# Mutating a nanobody against the sulfur carrier protein ThiS

The target is the sulfur carrier protein ThiS from a Chloroflexota bacterium.

Target sequence: MTRLAMIALTVNGKPEHLEEGTLLMVYLGRRGLLGGRRIAIGYNGEVVHKDHWPDVTLRQSDVLDIVHMVGGG

Starting nanobody, with residues numbered sequentially along the chain: QVQLQESGGGLEQAGDSLRLSCAASGLTLSTNHMGWFRQAPGKEREFVAYINSDGSRKYYTNSVKGRFTISRDNAKNTVYLQMNSLKPEDTAVYYCARVYLDDDDDYDDDENYWGQGTQVTVSS

Computed backbone of the complex, before any changes:
Amino acid sequence: MTRLAMIALTVNGKPEHLEEGTLLMVYLGRRGLLGGRRIAIGYNGEVVHKDHWPDVTLRQSDVLDIVHMVGGG
Amino acid sequence: QVQLQESGGGLEQAGDSLRLSCAASGLTLSTNHMGWFRQAPGKEREFVAYINSDGSRKYYTNSVKGRFTISRDNAKNTVYLQMNSLKPEDTAVYYCARVYLDDDDDYDDDENYWGQGTQVTVSS
Repeated sequence: MTRLAMIALTVNGKPEHLEEGTLLMVYLGRRGLLGGRRIAIGYNGEVVHKDHWPDVTLRQSDVLDIVHMVGGG
Repeated sequence: QVQLQESGGGLEQAGDSLRLSCAASGLTLSTNHMGWFRQAPGKEREFVAYINSDGSRKYYTNSVKGRFTISRDNAKNTVYLQMNSLKPEDTAVYYCARVYLDDDDDYDDDENYWGQGTQVTVSS
């Protein structure tokens, strides 16, 4: 297993440390954000549409913003 | 109490430009993240653009990226949406709103406020 290294990234403006190779979908699942909530994902200056979330692997120095989209509640 | 007033909408032709304004009262924009949303007839309200409190981070939905620009003027307590190269599919009622990041300390699902919106109609 080569995924023991840690990365440092920024999530919602705060430092976060994750294992290298952490998938965005795994991270969102850990945060309880996959079930019916309306969120938008900003990733390194770009919105990642939900259809492309499975394609994202989080990396060192990434900037991730998880924006709660109102009206869904 | 928080009040948001969208303005600047109108009837435009494809390829035209239009600037929307969102004036806030009861809410200090310089300490809040803001967004633009739109709702076309028969569709759910969808995200258009986001700007964080100091303007250092901006995000756009893919269909408007490169054409729309969100900005803020904190001295006027106002957020703008510059819409260039308008297309008929941009036709919708546009709303501004305070938005929260998921781990924001003052996050409250029940505190979100919507204005009346401003209609943008783009004919081909």

All structures here are computer models, and every effect on binding is predicted from them rather than measured.

Step 1. Should arginine 57 in the binder's CDR2 be mutated to phenylalanine, the target is predicted to be held more weakly. The mutation trades a flexible, positive side chain for a neutral aromatic ring. Neither version settles into a reliable pose, so contacts cannot explain the loss. The starting design remains the template, the best design so far and the one that receives the next mutation.

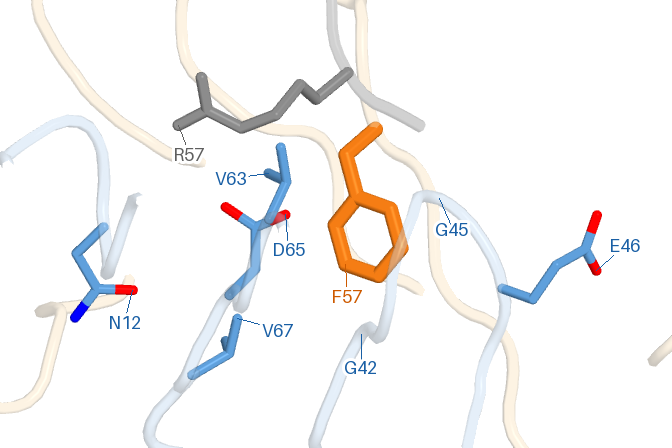
Arginine 57 to phenylalanine near target Val63, Asp65 and Val67, with the old side chain gray, the new one orange and the target's residues blue. Each close-up shows one of several predicted models, with close polar atoms joined by dashes; the text follows the consensus of the predictions, so the two can differ.

Step 2. The leucine 101 to serine variant, altered in CDR3, probably binds the target worse. Serine is smaller and more polar than leucine, but the binder's placement is uncertain both before and after, and no particular contact can be blamed. Leu101 stays.

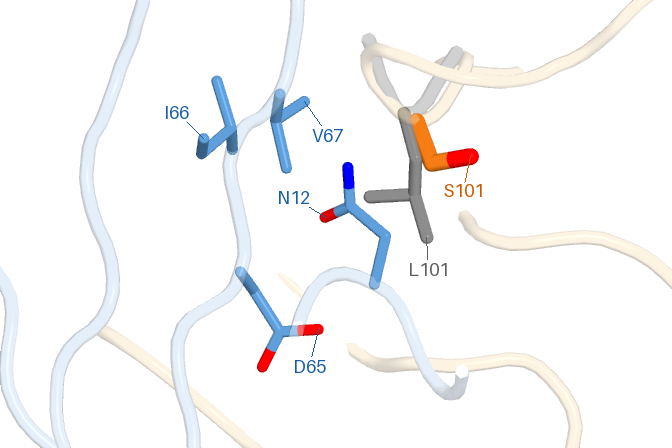
Leucine 101 to serine, with target Asn12, Asp65, Ile66 and Val67.

Step 3. With tyrosine 100 mutated to methionine, also in CDR3, the binder may well bind less avidly in the models. A flexible chain replaces the ring and its hydroxyl. Again there is no dependable pose to interpret, and the template keeps Tyr100.

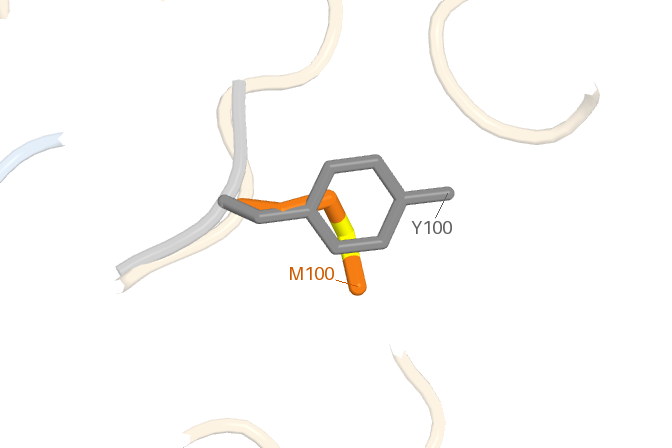
Tyrosine 100 to methionine, with no target residue near enough to be drawn.

Step 4. Mutating tyrosine 50 to tryptophan in CDR2 gives far better predicted binding than the template. The binder now takes up a well-defined pose, in which Trp50 lies against Asp65 and Val67 on a strand of the target. Side chains two apart on a strand point the same way, and the broad indole ring can cover both. That larger surface plausibly anchors the binder where tyrosine does not. This variant becomes the template.

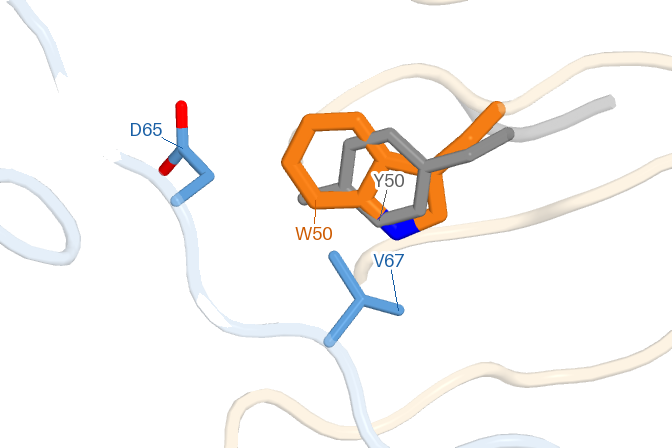
Tyrosine 50 to tryptophan, with target Asp65 and Val67.

Step 5. Arginine 57 to leucine, made on this new template, greatly weakens predicted affinity. The binder's Arg57 rests against target Asp65 and forms a salt bridge with it. Leucine cannot pair with a carboxylate, and the model no longer finds a convincing pose. The charge pair therefore seems to help hold the binder in place, and Arg57 is retained.

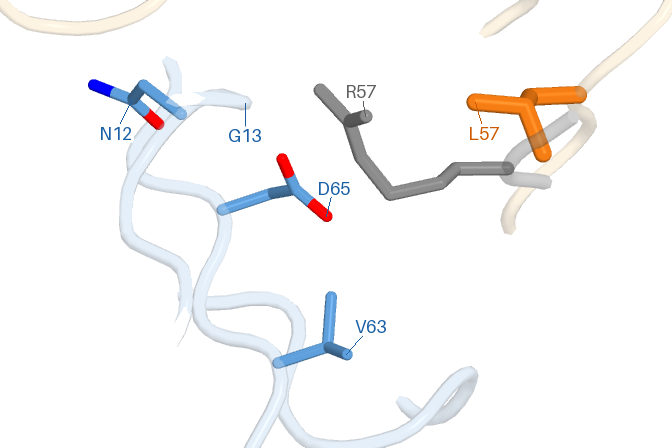
Arginine 57 to leucine, with target Asn12, Gly13, Val63 and Asp65.

Step 6. Should tyrosine 59 in CDR2 be mutated to histidine, the target is expected to be held far more tightly. Both rings touch target Gly42, Tyr43, Gly45, Glu46 and Asp65, and both hydrogen-bond to Asp65. Tyrosine also bonds to the backbone of Gly42, whereas histidine bonds to that of Tyr43 and Gly45. Nearby, binder Phe47 gains contact with target Ala40 and Val67, and binder Tyr60 pairs its backbone with Gly45. The smaller ring seems to seat the framework better, outweighing the loss of binder Lys65's salt bridge to Glu46 and binder Leu101's contact with Val67. His59 joins the template.

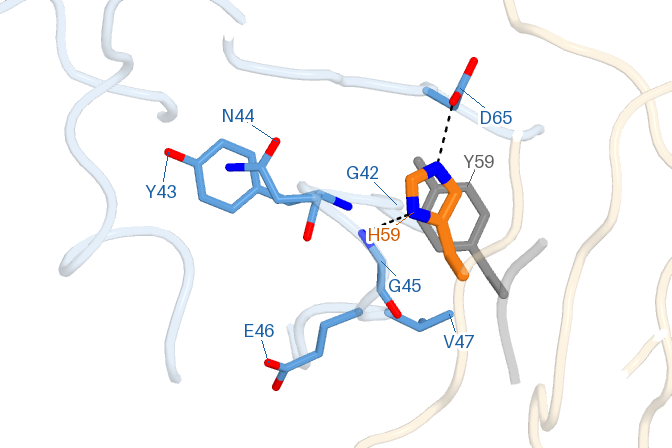
Tyrosine 59 to histidine, with target Gly42, Tyr43, Gly45, Glu46 and Asp65.

Step 7. The leucine 101 to glutamine variant is predicted to bind about equally well. Leucine leans on target Asn12, and glutamine keeps that contact while adding hydrogen bonds to Asn12 and Asp65. Such additions need not bring a gain, since polar groups must give up bonds to water in order to make them. The template keeps leucine.

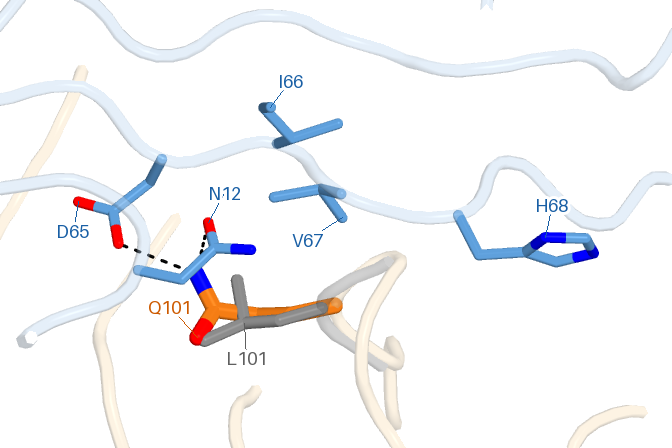
Leucine 101 to glutamine, with target Asn12 and Asp65 through His68.

Step 8. With aspartate 109 mutated to asparagine in CDR3, the binder is expected to bind much as before. The aspartate only grazes target Val70, and the asparagine makes no consistent contact. Binder Asp102 also loses its contact with target His68, at no evident cost. Position 109 appears peripheral in this template, and the mutation is not kept.

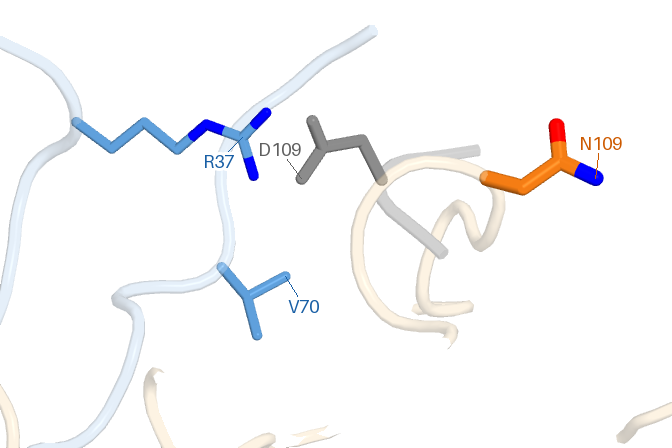
Aspartate 109 to asparagine, with target Arg37 and Val70.

Step 9. Mutating tryptophan 50 to arginine makes predicted binding far worse than the template's. A positive charge might look suited to target Asp65, but Trp50 also covers the nonpolar Val67, and with arginine the defined pose disappears. Taken with the starting tyrosine, this suggests that the site needs a large, mostly nonpolar surface. Trp50 stays.

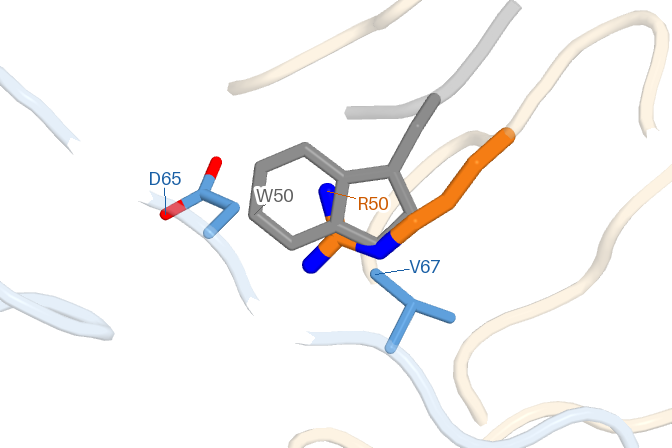
Tryptophan 50 to arginine, with target Asp65 and Val67.

Step 10. Aspartate 102 to valine, in CDR3, improves predicted affinity. The aspartate hydrogen-bonds to target Asn12 and forms a salt bridge with Arg31, but it also sits against Leu33, Ile66 and His68, a largely nonpolar setting for a charge. Valine gives up those polar side-chain interactions, keeps the packing and the backbone hydrogen bond to Ile66, and reaches Val67 too. Binder Asp103 switches its salt bridge from target Lys14 to Arg31, and binder Phe37 meets target Val70. The gain plausibly comes from a better match to the hydrophobic patch while a neighbour takes over the charge pair. Val102 is carried forward.

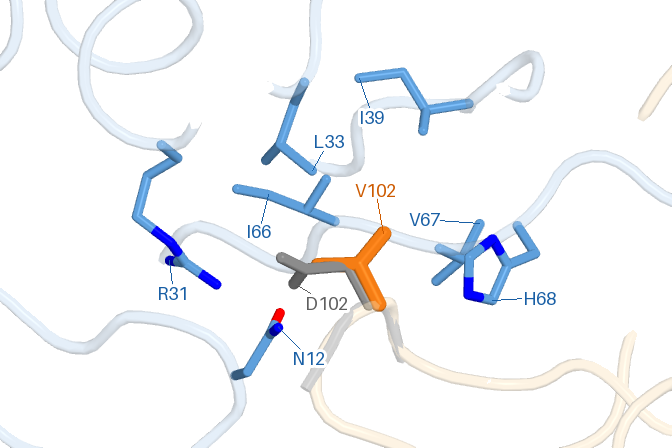
Aspartate 102 to valine, with target Asn12, Arg31, Leu33, Ile66, Val67 and His68.

Step 11. Should leucine 101 be mutated to glutamate, the target is predicted to be held far more weakly. Glutamate still touches target Asn12, but it brings a negative charge close to Asp65. The interface shifts as well: binder Trp50 picks up target Ala40, Ile41 and Gly42, while binder Phe37, Phe47 and Arg57 lose target Val70, Val47 and Val63, respectively. Repulsion is a likely contributor, given that the similarly shaped but neutral glutamine is tolerated in step 7. The template is unchanged.

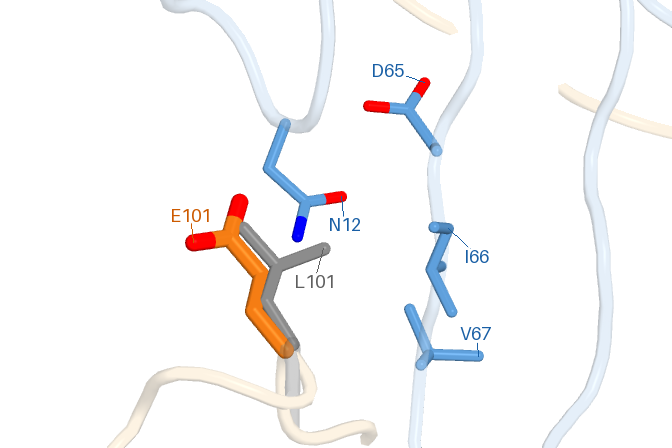
Leucine 101 to glutamate, with target Asn12, Asp65, Ile66 and Val67.

Step 12. The leucine 101 to arginine variant binds far worse, according to the prediction. Arginine touches target Asn12 and hydrogen-bonds to its backbone, but forms no salt bridge with Asp65. Binder Trp50 shifts as it does with glutamate, Phe47 and Arg57 lose the same partners, and His59 loses its bond to the backbone of target Tyr43. Repulsion from Asp65 cannot explain this result. More likely, the site accommodates a charge of either sign poorly. Leu101 stays.

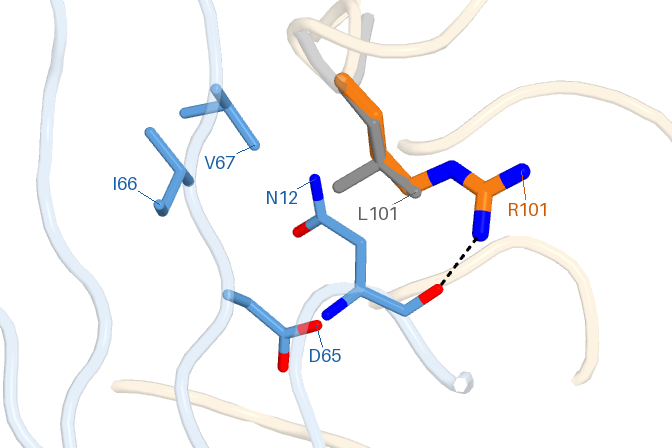
Leucine 101 to arginine, with target Asn12, Asp65, Ile66 and Val67.

Step 13. With histidine 59 mutated back to tyrosine, the binder is expected to bind far less avidly. The backbone bonds to target Tyr43 and Gly45 give way to the earlier one with Gly42. Binder Phe47 leaves target Ala40 and Val67, and binder Tyr60 unpairs from Gly45. The return of binder Lys65's salt bridge to Glu46, along with added CDR3 contacts to target Val67 and Val70, does not compensate. This mirrors step 6 and shows that the preference persists with Val102 present. His59 is retained.

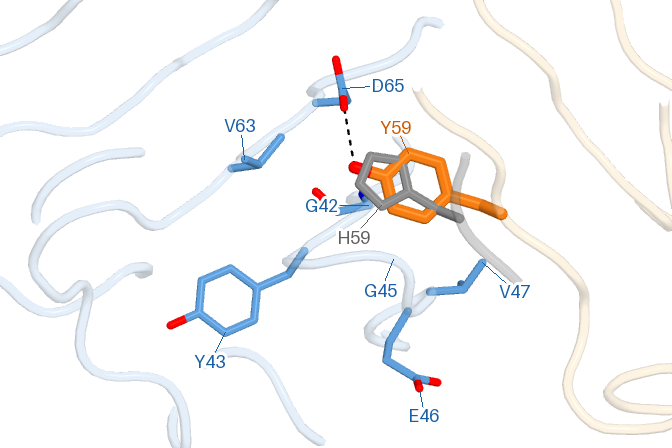
Histidine 59 to tyrosine, with target Gly42, Tyr43, Gly45, Glu46 and Asp65.

Step 14. Mutating arginine 57 to tyrosine leaves predicted binding far worse than the template's. Tyrosine offers target Asp65 a hydrogen bond in place of the salt bridge, and lies against Thr10 and Gly13 instead of Val63 and Asp65. The pose changes. Binder Trp50, Asn62 and Tyr100 find new interactions, but binder Phe37 and Phe47 lose their hold on target Val70, Ala40 and Val67. Phenylalanine, leucine and tyrosine all lack arginine's charge and all fare worse, which points to the salt bridge as important. Arg57 stays.

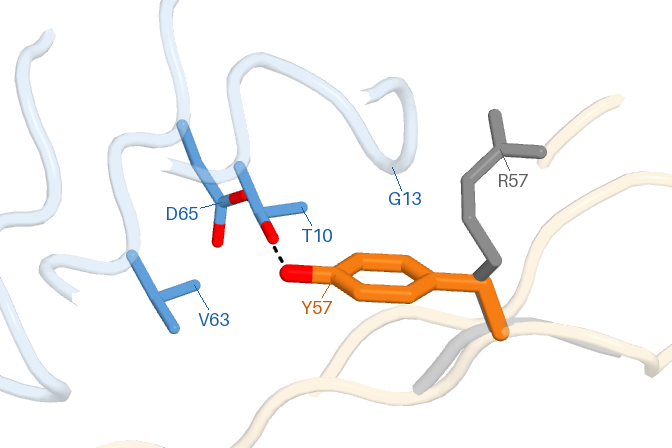
Arginine 57 to tyrosine, with the old binder laid onto the new pose, beside target Thr10, Gly13, Val63 and Asp65.

Step 15. Aspartate 103 to glutamate, in CDR3, leaves predicted affinity about as it is. Either acid touches and hydrogen-bonds to target Asn12 and forms a salt bridge with Arg31. The extra methylene seems easy to accommodate, perhaps because the arginine partner is itself flexible. The template keeps Asp103.

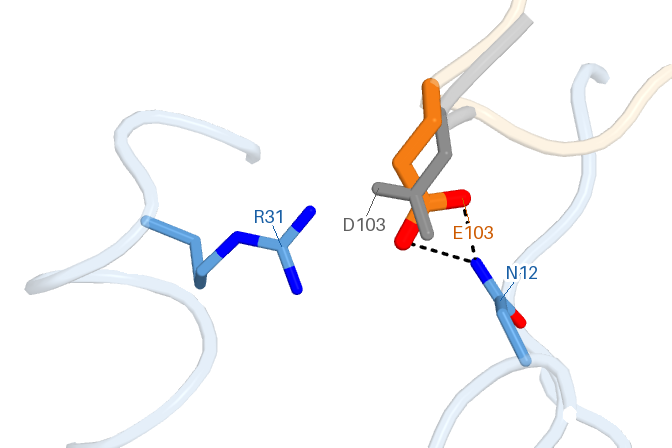
Aspartate 103 to glutamate, with target Asn12 and Arg31.

Step 16. Should aspartate 106 in CDR3 be mutated to asparagine, the target is expected to be held about equally tightly. The aspartate only brushes target Arg37, and the asparagine has no lasting contact, so there is apparently little to lose by removing this charge. The mutation is not adopted.

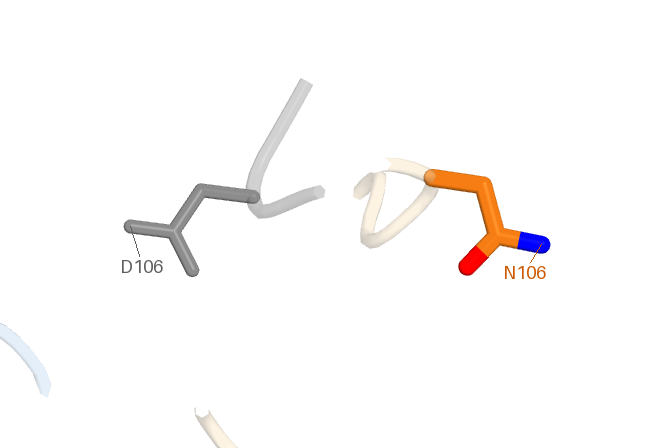
Aspartate 106 to asparagine, with the old binder laid onto the new pose and no target residue close enough to be drawn.

The best design overall is the template from step 10, which carries tyrosine 50 to tryptophan, tyrosine 59 to histidine and aspartate 102 to valine. It has a well-defined modelled interface and is predicted to bind far better than the starting nanobody.

Final sequence: QVQLQESGGGLEQAGDSLRLSCAASGLTLSTNHMGWFRQAPGKEREFVAWINSDGSRKHYTNSVKGRFTISRDNAKNTVYLQMNSLKPEDTAVYYCARVYLVDDDDYDDDENYWGQGTQVTVSS

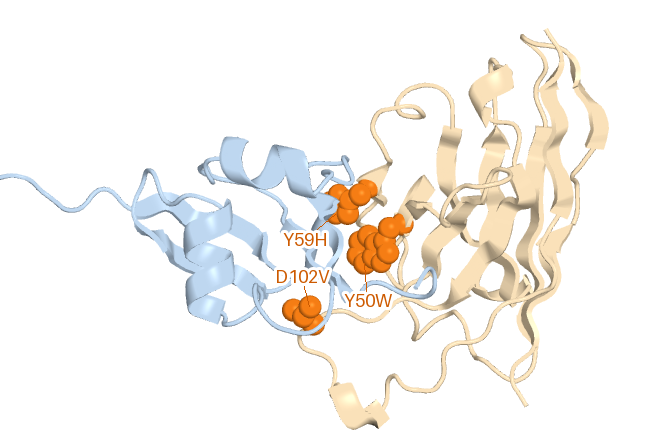
The whole final complex, with the target pale blue, the binder pale orange and the side chains that differ from the start as orange spheres.

The predictions favor a binder that grips the target strand from Asp65 to His68, together with the neighbouring stretch from Gly42 to Val47. In CDR2, they favor tryptophan at 50 to cover Asp65 and Val67, arginine at 57 to pair with Asp65, and histidine at 59 to bond with Asp65 and the backbone of Tyr43 and Gly45. In CDR3, they favor a compact hydrophobic residue such as valine at 102, against target Leu33 and Ile66, and either acid at 103, facing Arg31. Position 101 suits a neutral side chain of moderate length, such as leucine or glutamine.

Supporting contacts come from the binder's framework, with Phe47 on target Ala40, Val47 and Val67, and Phe37 and Trp114 on Val70. Backbone hydrogen bonds link binder Tyr60, Tyr100 and Val102 to the target. The acids at 106 and 109 appear to matter little, although Asp109 does pair with target Arg37 in the final model.

The models argue against tyrosine or arginine at 50, an uncharged residue at 57, tyrosine at 59, and a charge of either sign at 101. With less structural support, they also disfavor serine at 101 and methionine at 100.